# Shaping a minibinder against very short patch repair endonuclease

Very short patch repair endonuclease is a bacterial enzyme that nicks DNA beside T:G mismatches. The site considered here combines helices and loops, with exposed aromatic rings and many basic side chains. All structures and binding outcomes below come from computer prediction, not from experiment.

Target sequence: MVDVVDAATRSRMMSGIRGRNTKPELLIRSLLHRRGFRFRIDARDLPGRPDIVLPRYRAVVFVHGCFWHGHGCHLFKWPQTRPEFWREKIGRNRCNDERAVQALRAAGWRVAIVWECALRGANRDIEGVIERLAGWLKEESGAPGKPSDSDGRDRLELSL

Starting binder, 63 residues in three helices: PEDERDEMREIMRDFLAFMDDHYGLSPEERRMVRRKLRRHMRAGGDMEALADLMERIEEAFAQ

Co-folded model of the target and the binder:
Amino acid sequence: MVDVVDAATRSRMMSGIRGRNTKPELLIRSLLHRRGFRFRIDARDLPGRPDIVLPRYRAVVFVHGCFWHGHGCHLFKWPQTRPEFWREKIGRNRCNDERAVQALRAAGWRVAIVWECALRGANRDIEGVIERLAGWLKEESGAPGKPSDSDGRDRLELSL
Amino acid sequence: PEDERDEMREIMRDFLAFMDDHYGLSPEERRMVRRKLRRHMRAGGDMEALADLMERIEEAFAQ
């Protein structure tokens, strides 16, 4: 990945930005780990490079920011000044997301999407999100008789 | 020429407003983001490259 600034400047900027502690992805990883789940975060070999890969459960988890991934919720508002630019950029991101999910499911992965709106803001339900995610993960490993191949059954989406 | 740079400034304004509303940027963070985006424009970067940079900046805040 090529940056328009030198390496020293890029490192300083990214370090300052990464100093925040309210990152949804890190929160989900921590909560899963505390519940005994083990996972990989190196997903360079998977479509869409999921944020969390749990091979034991044949599952991947995406943690999506609501703005850049175009989630229709209270955290998403179309910018007013250049709407056609933003629609094209976010639309491309959404198209890429859908393509990645389809590719992962075709390869036999169960896919969970956790939206930012479920994890931050006044109405967040972090405990509910992790309970539903953990339950969904374990469903495959111990659930008798569940069909594995329905569009709604191999996909979990957690939002407000 | 000047129209494209005006468009970039408007898009940068939208992005900074989003970042401030969404993350509550400190004055230092806002200045750093603004400086990074302005450097891109001075280096002759195009609109597509600007969009990619903005997404990377936001992702760094989200991670």
């Amino acid at each position: 990945m090529v940056d328009v600034v030198d390496a020293a400047t890029r490192s300083r900027m990214m370090s300052g930005i990464r100093g925040r502690n309210t990152k949804p992805e890190l929160l989900i990883r921590s909560l899963l780990h505390r519940r005994g789940f083990r996972f990989r975060i190196d997903a360079r070999d998977l479509p869409g490079r999921p944020d969390i890969v749990l091979p034991r459960y044949r599952a991947v988890v995406f943690v999506h920011g609501c703005f850049w991934h175009g989630h229709g919720c209270h955290l998403f508002k179309w910018p007013q000044t250049r709407p056609e630019f933003w629609r094209e950029k976010i639309g491309r991101n959404r198209c890429n997301d859908e393509r990645a999910v389809q590719a992962l499911r075709a390869a036999g992965w169960r896919v969970a999407i956790v939206w930012e709106c479920a994890l931050r803001g006044a109405n967040r339900d972090i405990e509910g999100v992790i309970e539903r995610l953990a339950g969904w993960l374990k469903e495959e490993s111990g659930a008798p008789g569940k069909p594995s191949d329905s569009d709604g059954r191999d996909r979990l989406e957690l939002s407000l | 020429p000047e129209d494209e740079r005006d468009e970039m400034r408007e898009i940068m304004r939208d992005f900074l407003a989003f970042m401030d509303d969404h993350y509550g940027l400190s004055p230092e963070e806002r200045r750093m983001v603004r400086r990074k985006l302005r450097r891109h424009m001075r280096a002759g970067g195009d609109m597509e490259a600007l969009a990619d940079l903005m997404e990377r900046i936001e992702e760094a805040f989200a991670q």

Each round edits the running best, and only an improvement is carried forward. Edited residues always belong to the binder.

## Polar positions around the interface

Round 1 puts glutamine in place of Asp6, a helix 1 residue with no lasting target contact. The edit is thought to leave the binder better able to bind, and it is kept. Gln6 makes no lasting contact either, but the binder settles differently on the target. Direct contacts do not explain the gain.

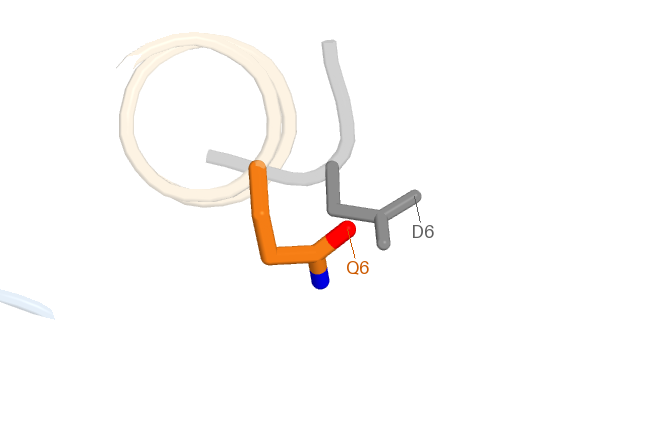
Glutamine in place of Asp6, with the old side chain gray and the new orange; target residues, blue in close-ups, are too distant to appear here. Here and below, any dashes link polar atoms that lie close in one sampled model; some don't hold up in repeat predictions, and the text doesn't count them.

Round 2 tries histidine in place of Glu29, leucine in place of Lys36 and valine in place of Glu55. Glu29 touches target Ile17, Lys36 has no regular partner, and Glu55 lies against target Trp68 and forms a salt bridge with target Lys89. Judged against the running best, the variant's predicted hold is far looser. No reliable bound arrangement emerges. Losing the salt bridge may contribute, but the edits cannot be separated.

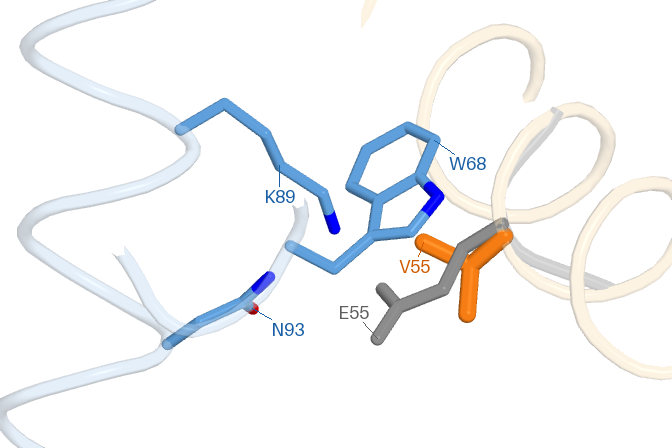
Valine in place of Glu55, overlaid on the earlier pose, with target Trp68, Lys89 and Asn93.

Round 3 puts glutamate in place of Gln63, the terminal residue, which rests against target Lys23. Versus the running best, this variant is probably an equally good binder, so glutamine stays. Glu63 only grazes target Asn21, Thr22 and Lys23, suggesting that its charge finds no firm partner.

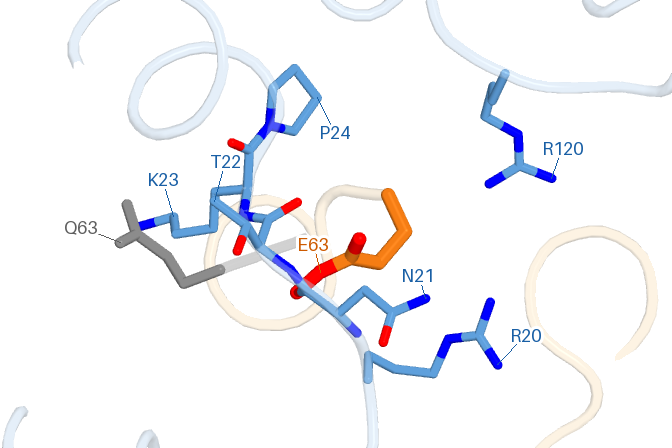
Glutamate in place of Gln63, with the old binder overlaid on the new pose, near target Asn21, Thr22 and Lys23.

## Helix 1 and the tip of helix 3

Round 4 puts histidine in place of Phe18, which meets target Phe67 from helix 1. We'd expect binding to be stronger than the running best's, and the edit is kept. His18 meets the same phenylalanine. A smaller, more polar ring may suit this spot, though the unchanged contact leaves the reason open.

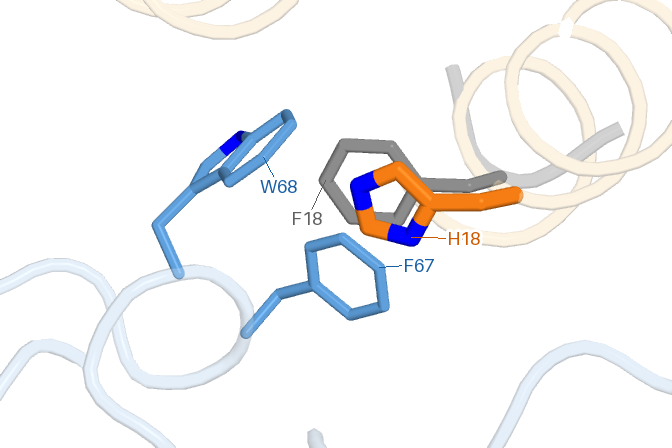
Histidine in place of Phe18, with target Phe67 and Trp68.

Round 5 brings aspartate in place of Glu10, glutamate in place of Ala49, methionine in place of Ala62 and valine in place of Gln63. Glu10 touches target Thr81 and pairs with target Arg82, Ala49 has no regular partner, and Ala62 and Gln63 brush the target around its Lys23. Predicted affinity increases over the running best, and all four edits are kept.

Asp10 preserves the old contacts, and Glu49 adds none. Met62 now nestles against target Pro24, Gly65 and Glu116, while Val63 touches target Pro24 and hydrogen bonds, backbone to backbone, with target Thr22. Nonpolar side chains plausibly seat the end of the chain, although no edit is tested alone.

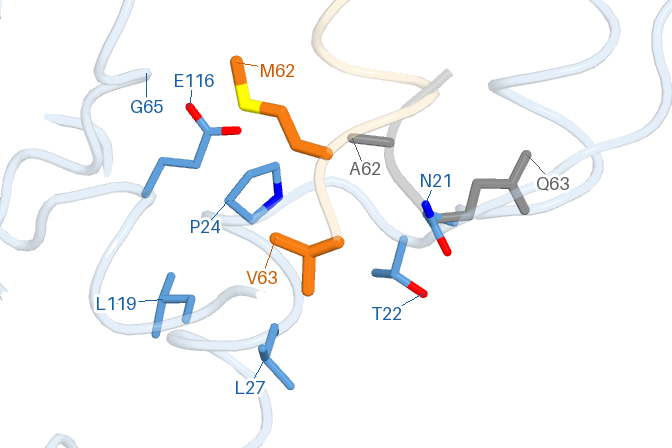
Methionine in place of Ala62 and valine in place of Gln63, with the old binder overlaid on the new pose, near target Thr22, Pro24, Gly65 and Glu116.

Round 6 tries aspartate in place of Glu29, isoleucine in place of Val33 and arginine in place of Ala60. Glu29 forms a salt bridge with target Arg20, Val33 has no lasting contact, and Ala60 skims target Met14, Arg20 and Asn21. The variant is thought to be far less able to bind. Asp29 loses the bridge, Ile33 finds no partner, Arg60 makes only glancing contacts, and binder Tyr23 loses its backbone hydrogen bond to target Arg20. A shorter acid and a nearby positive charge could both unsettle that arginine.

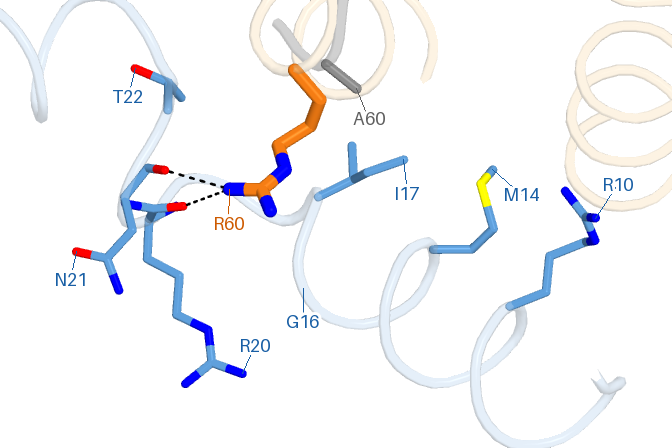
Arginine in place of Ala60, with target Met14, Ile17, Arg20, Asn21 and Thr22.

Round 7 puts asparagine in place of His18, tryptophan in place of Tyr23, proline in place of Glu48 and serine in place of Val63. His18 touches target Phe67; Tyr23 engages target Arg20, Glu116 and Arg120; Glu48 pairs with target Lys89 and Arg92; and Val63 meets target Thr22 and Pro24. Versus the running best, this is probably a much weaker binder. It cannot be placed on the target with confidence. Several contacts are at risk together, and proline may disturb helix 3, so the cause is unresolved.

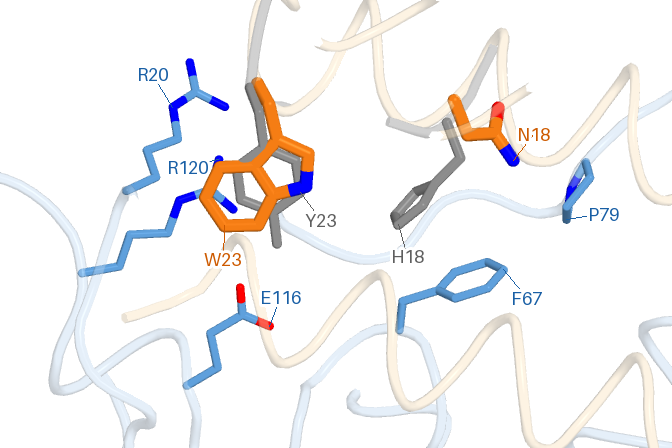
Tryptophan in place of Tyr23 and asparagine in place of His18, overlaid on the earlier pose, with target Arg20, Phe67, Glu116 and Arg120.

Round 8 tries phenylalanine in place of Asp14, lysine in place of His18, leucine in place of Glu58 and glutamine in place of Phe61. Asp14 hydrogen bonds to target Thr81, Arg82 and Trp86, and Glu58 to target Trp68. His18 touches target Phe67, and Phe61 target Arg20. We'd expect binding to be far weaker than the running best's. No dependable complex results. Phenylalanine and leucine side chains cannot hydrogen bond, which is one possible cause among several.

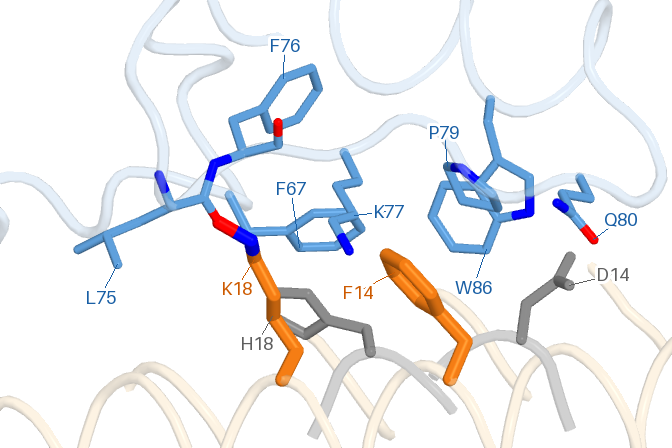
Phenylalanine in place of Asp14 and lysine in place of His18, with target Phe67, Pro79, Gln80 and Trp86.

## Along helix 3 and around target Arg20

Round 9 brings tryptophan in place of Gln6, leucine in place of Glu55 and tyrosine in place of Ile57. Gln6 by now grazes target Arg82, Glu55 lies against target Trp68, and Ile57 against target Met14. The variant's modelled hold is far looser than that of the running best. Trp6 has no lasting contact, Leu55 still meets target Trp68, and Tyr57 touches target Met13 instead. The bulkier tyrosine or the lost charge may be responsible, but the contacts do not settle it.

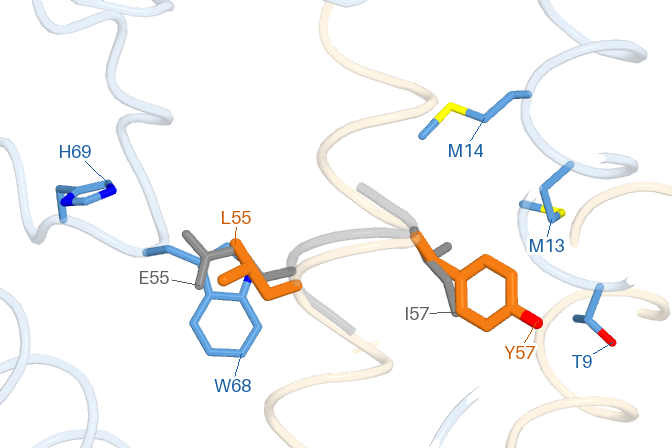
Tyrosine in place of Ile57 and leucine in place of Glu55, with target Met13, Met14 and Trp68.

Round 10 puts isoleucine in place of Phe61, which leans on target Arg20. Predicted affinity is about maintained, and phenylalanine stays. Ile61 leans on target Ile17 instead, so the position apparently accepts a nonpolar side chain without a ring.

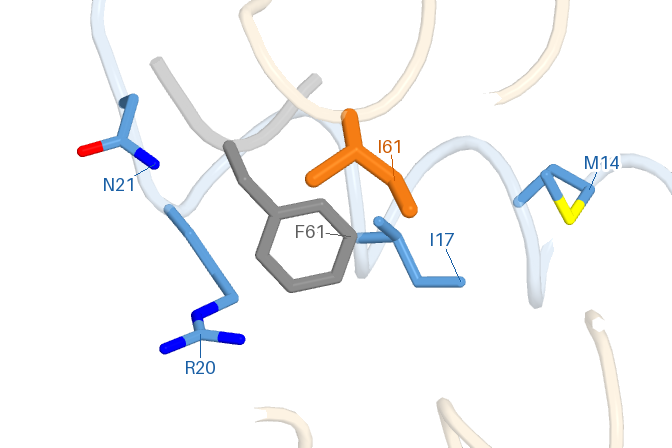
Isoleucine in place of Phe61, with target Met14, Ile17, Arg20 and Asn21.

Round 11 puts alanine in place of Leu25, a loop residue that only brushes target Arg20. The edit is thought to leave the binder less able to bind. Ala25 has no lasting contact, binder Tyr23 loses its backbone bond to target Arg20, and binder Ala51 and Asp52 part from target Lys89. Leucine may brace the loop and so position other residues.

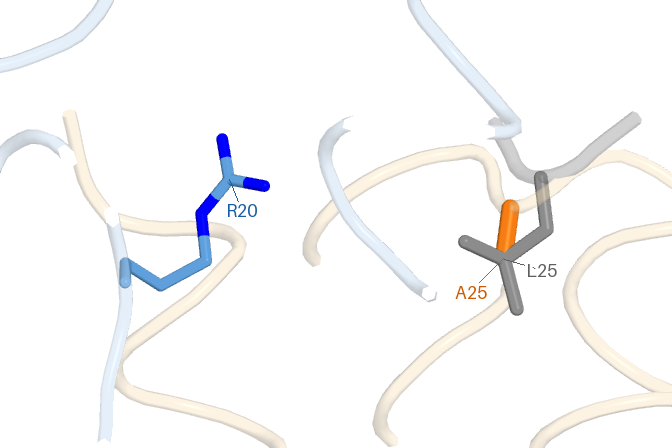
Alanine in place of Leu25, with target Arg20.

## The target's aromatic patch and flanking loops

Round 12 puts asparagine in place of Asp14. This helix 1 aspartate touches target Pro79 and hydrogen bonds to the backbone of target Thr81 and Arg82, as well as to the side chains of target Thr81 and Trp86. Versus the running best, the variant is probably by far the weaker binder.

Asn14 keeps none of these contacts, the binder shifts, and binder Asp10 loses its salt bridge to target Arg82. The likely lesson is that shape alone is insufficient. Both oxygens of a carboxylate accept hydrogen bonds, whereas asparagine is uncharged and brings a donor into a site already lined with donors.

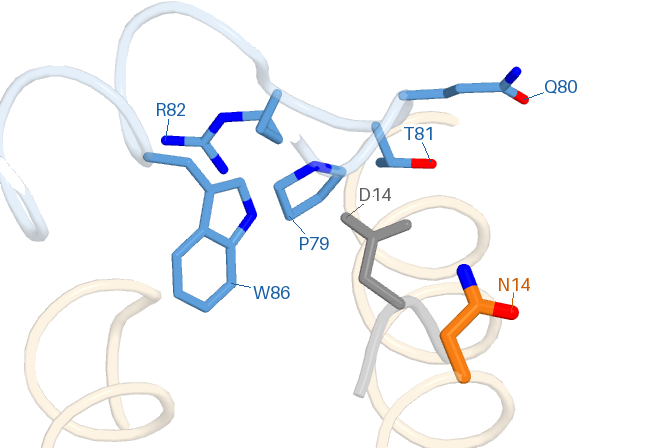
Asparagine in place of Asp14, with target Pro79, Gln80, Thr81, Arg82 and Trp86.

Round 13 tries tyrosine in place of Met32, which skims target Gly16 and Ile17 from helix 2. We'd expect binding to be on par with the running best's, so methionine stays. Tyr32 sits more fully against target Ile17, but the added contact seems to be worth little.

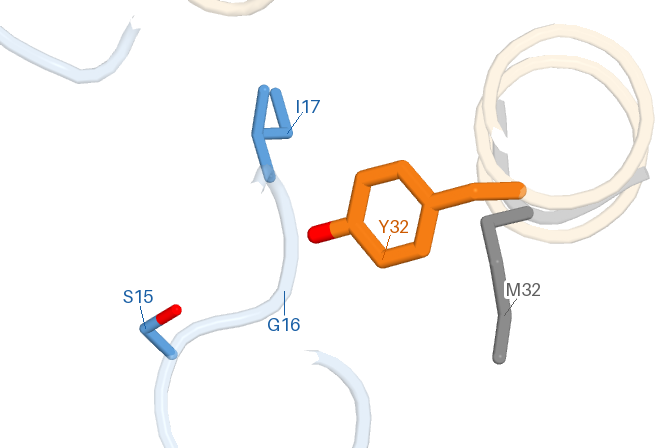
Tyrosine in place of Met32, with target Ser15, Gly16 and Ile17.

Round 14 brings threonine in place of His22, serine in place of Asp46 and methionine in place of Ala51. His22 touches target Leu75 and bonds to its backbone, Asp46 sits in a loop without a target partner, and Ala51 touches target Lys89. With the running best as reference, computed affinity increases, and all three edits are kept.

Met51 reaches from helix 3 to target Trp68, Phe85, Trp86 and Lys89. Thr22 bonds through its backbone to target Arg120, as binder Met62 now does, while Ser46 makes no lasting contact. Flexible, nonpolar methionine fits well among aromatic rings and may outweigh the lost salt bridge between binder Asp52 and target Lys89, but its share is not isolated.

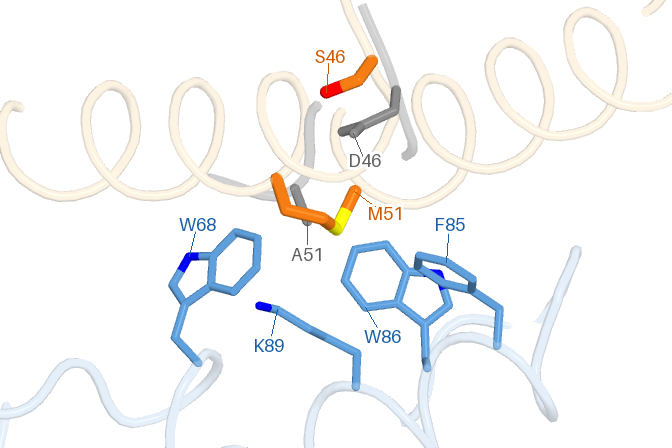
Methionine in place of Ala51 and serine in place of Asp46, with target Trp68, Phe85, Trp86 and Lys89.

Round 15 puts tryptophan in place of both Phe15 and Met51, serine in place of Lys36 and aspartate in place of Phe61. Phe15 touches target Trp68, Met51 the aromatic patch, Lys36 target Ile17, and Phe61 target Gly19 and Arg20. The variant is thought to be far less able to bind. Both tryptophans contact the patch, but Ser36 and Asp61 lose touch with the target and the binder shifts. Crowding by two large rings, or the loss of nonpolar contact elsewhere, could explain this.

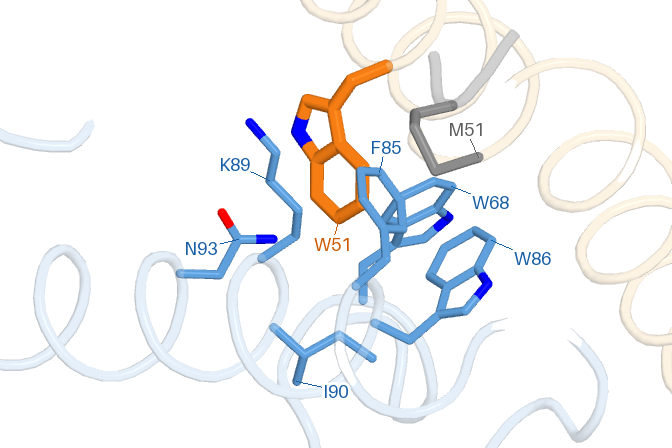
Tryptophan in place of Met51, with target Trp68, Phe85, Trp86 and Lys89.

Round 16 puts leucine in place of Val33, which grazes target Ile17 from helix 2. Judged against the running best, the predicted hold is neither firmer nor looser, and valine stays. Leu33 makes fuller contact with that isoleucine, apparently for as little return as Tyr32 brings.

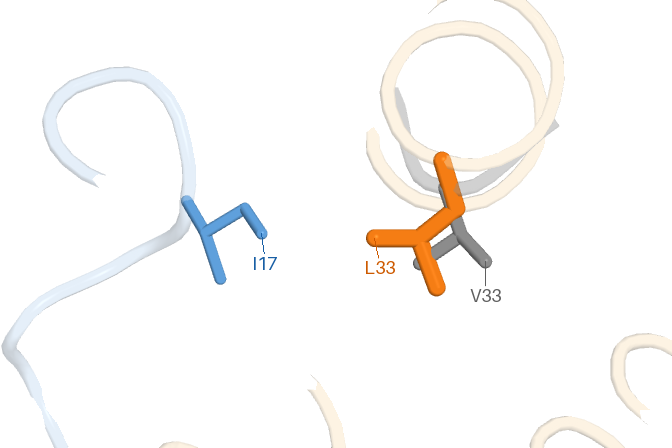
Leucine in place of Val33, with target Ile17.

Round 17 tries methionine in place of the same Val33, beside target Ile17. This variant is probably as good a binder as the running best, which is retained. Met33 makes no lasting contact, suggesting that little depends on this position reaching the target.

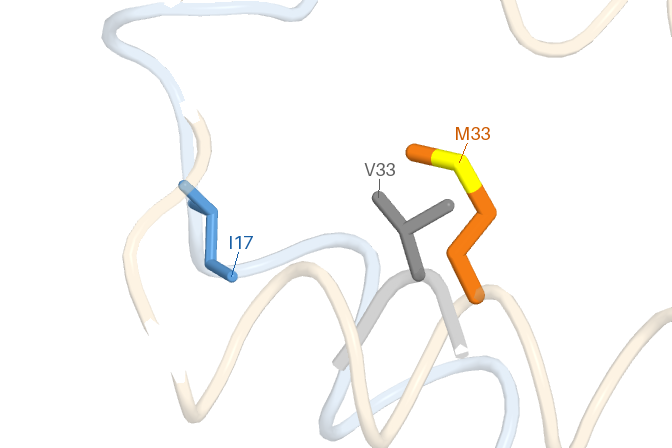
Methionine in place of Val33, with target Ile17.

## The whole interface

The overall best is the round 14 design, which also carries the edits of rounds 1, 4 and 5. It is predicted to bind far better than the starting binder, with a confidently modelled interface.

Final sequence: PEDERQEMRDIMRDFLAHMDDTYGLSPEERRMVRRKLRRHMRAGGSMEELMDLMERIEEAFMV

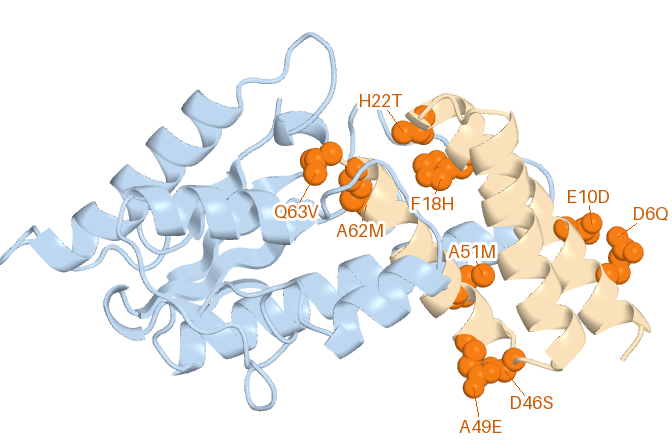
The final complex, with the target pale blue, the binder pale orange and side chains that differ from the start as orange spheres.

The predictions most clearly favor aspartate at binder position 14, accepting hydrogen bonds from the target's Gln80 to Arg82 loop and Trp86. Nearby they favor an acid at binder position 10 for target Arg82, and histidine over phenylalanine at 18 against target Phe67. Nonpolar side chains, binder Ile11, Phe15, Met47, Met51 and Met54, cover the target's aromatic patch.

At the other end, the favored design seats nonpolar Met62 and Val63 around target Pro24. It surrounds target Arg20 with the backbone of binder Tyr23, a glutamate at 29 and a nonpolar residue at 61, probably supported by binder Leu25.

The predictions argue against neutralizing binder Asp14 or trimming Leu25 to alanine. Less certainly, since these edits come in groups, they discourage crowding the aromatic patch with tryptophans, replacing binder Glu55 with a nonpolar residue, or disturbing the charges around target Arg20. Extra contact with target Ile17 brings no predicted gain.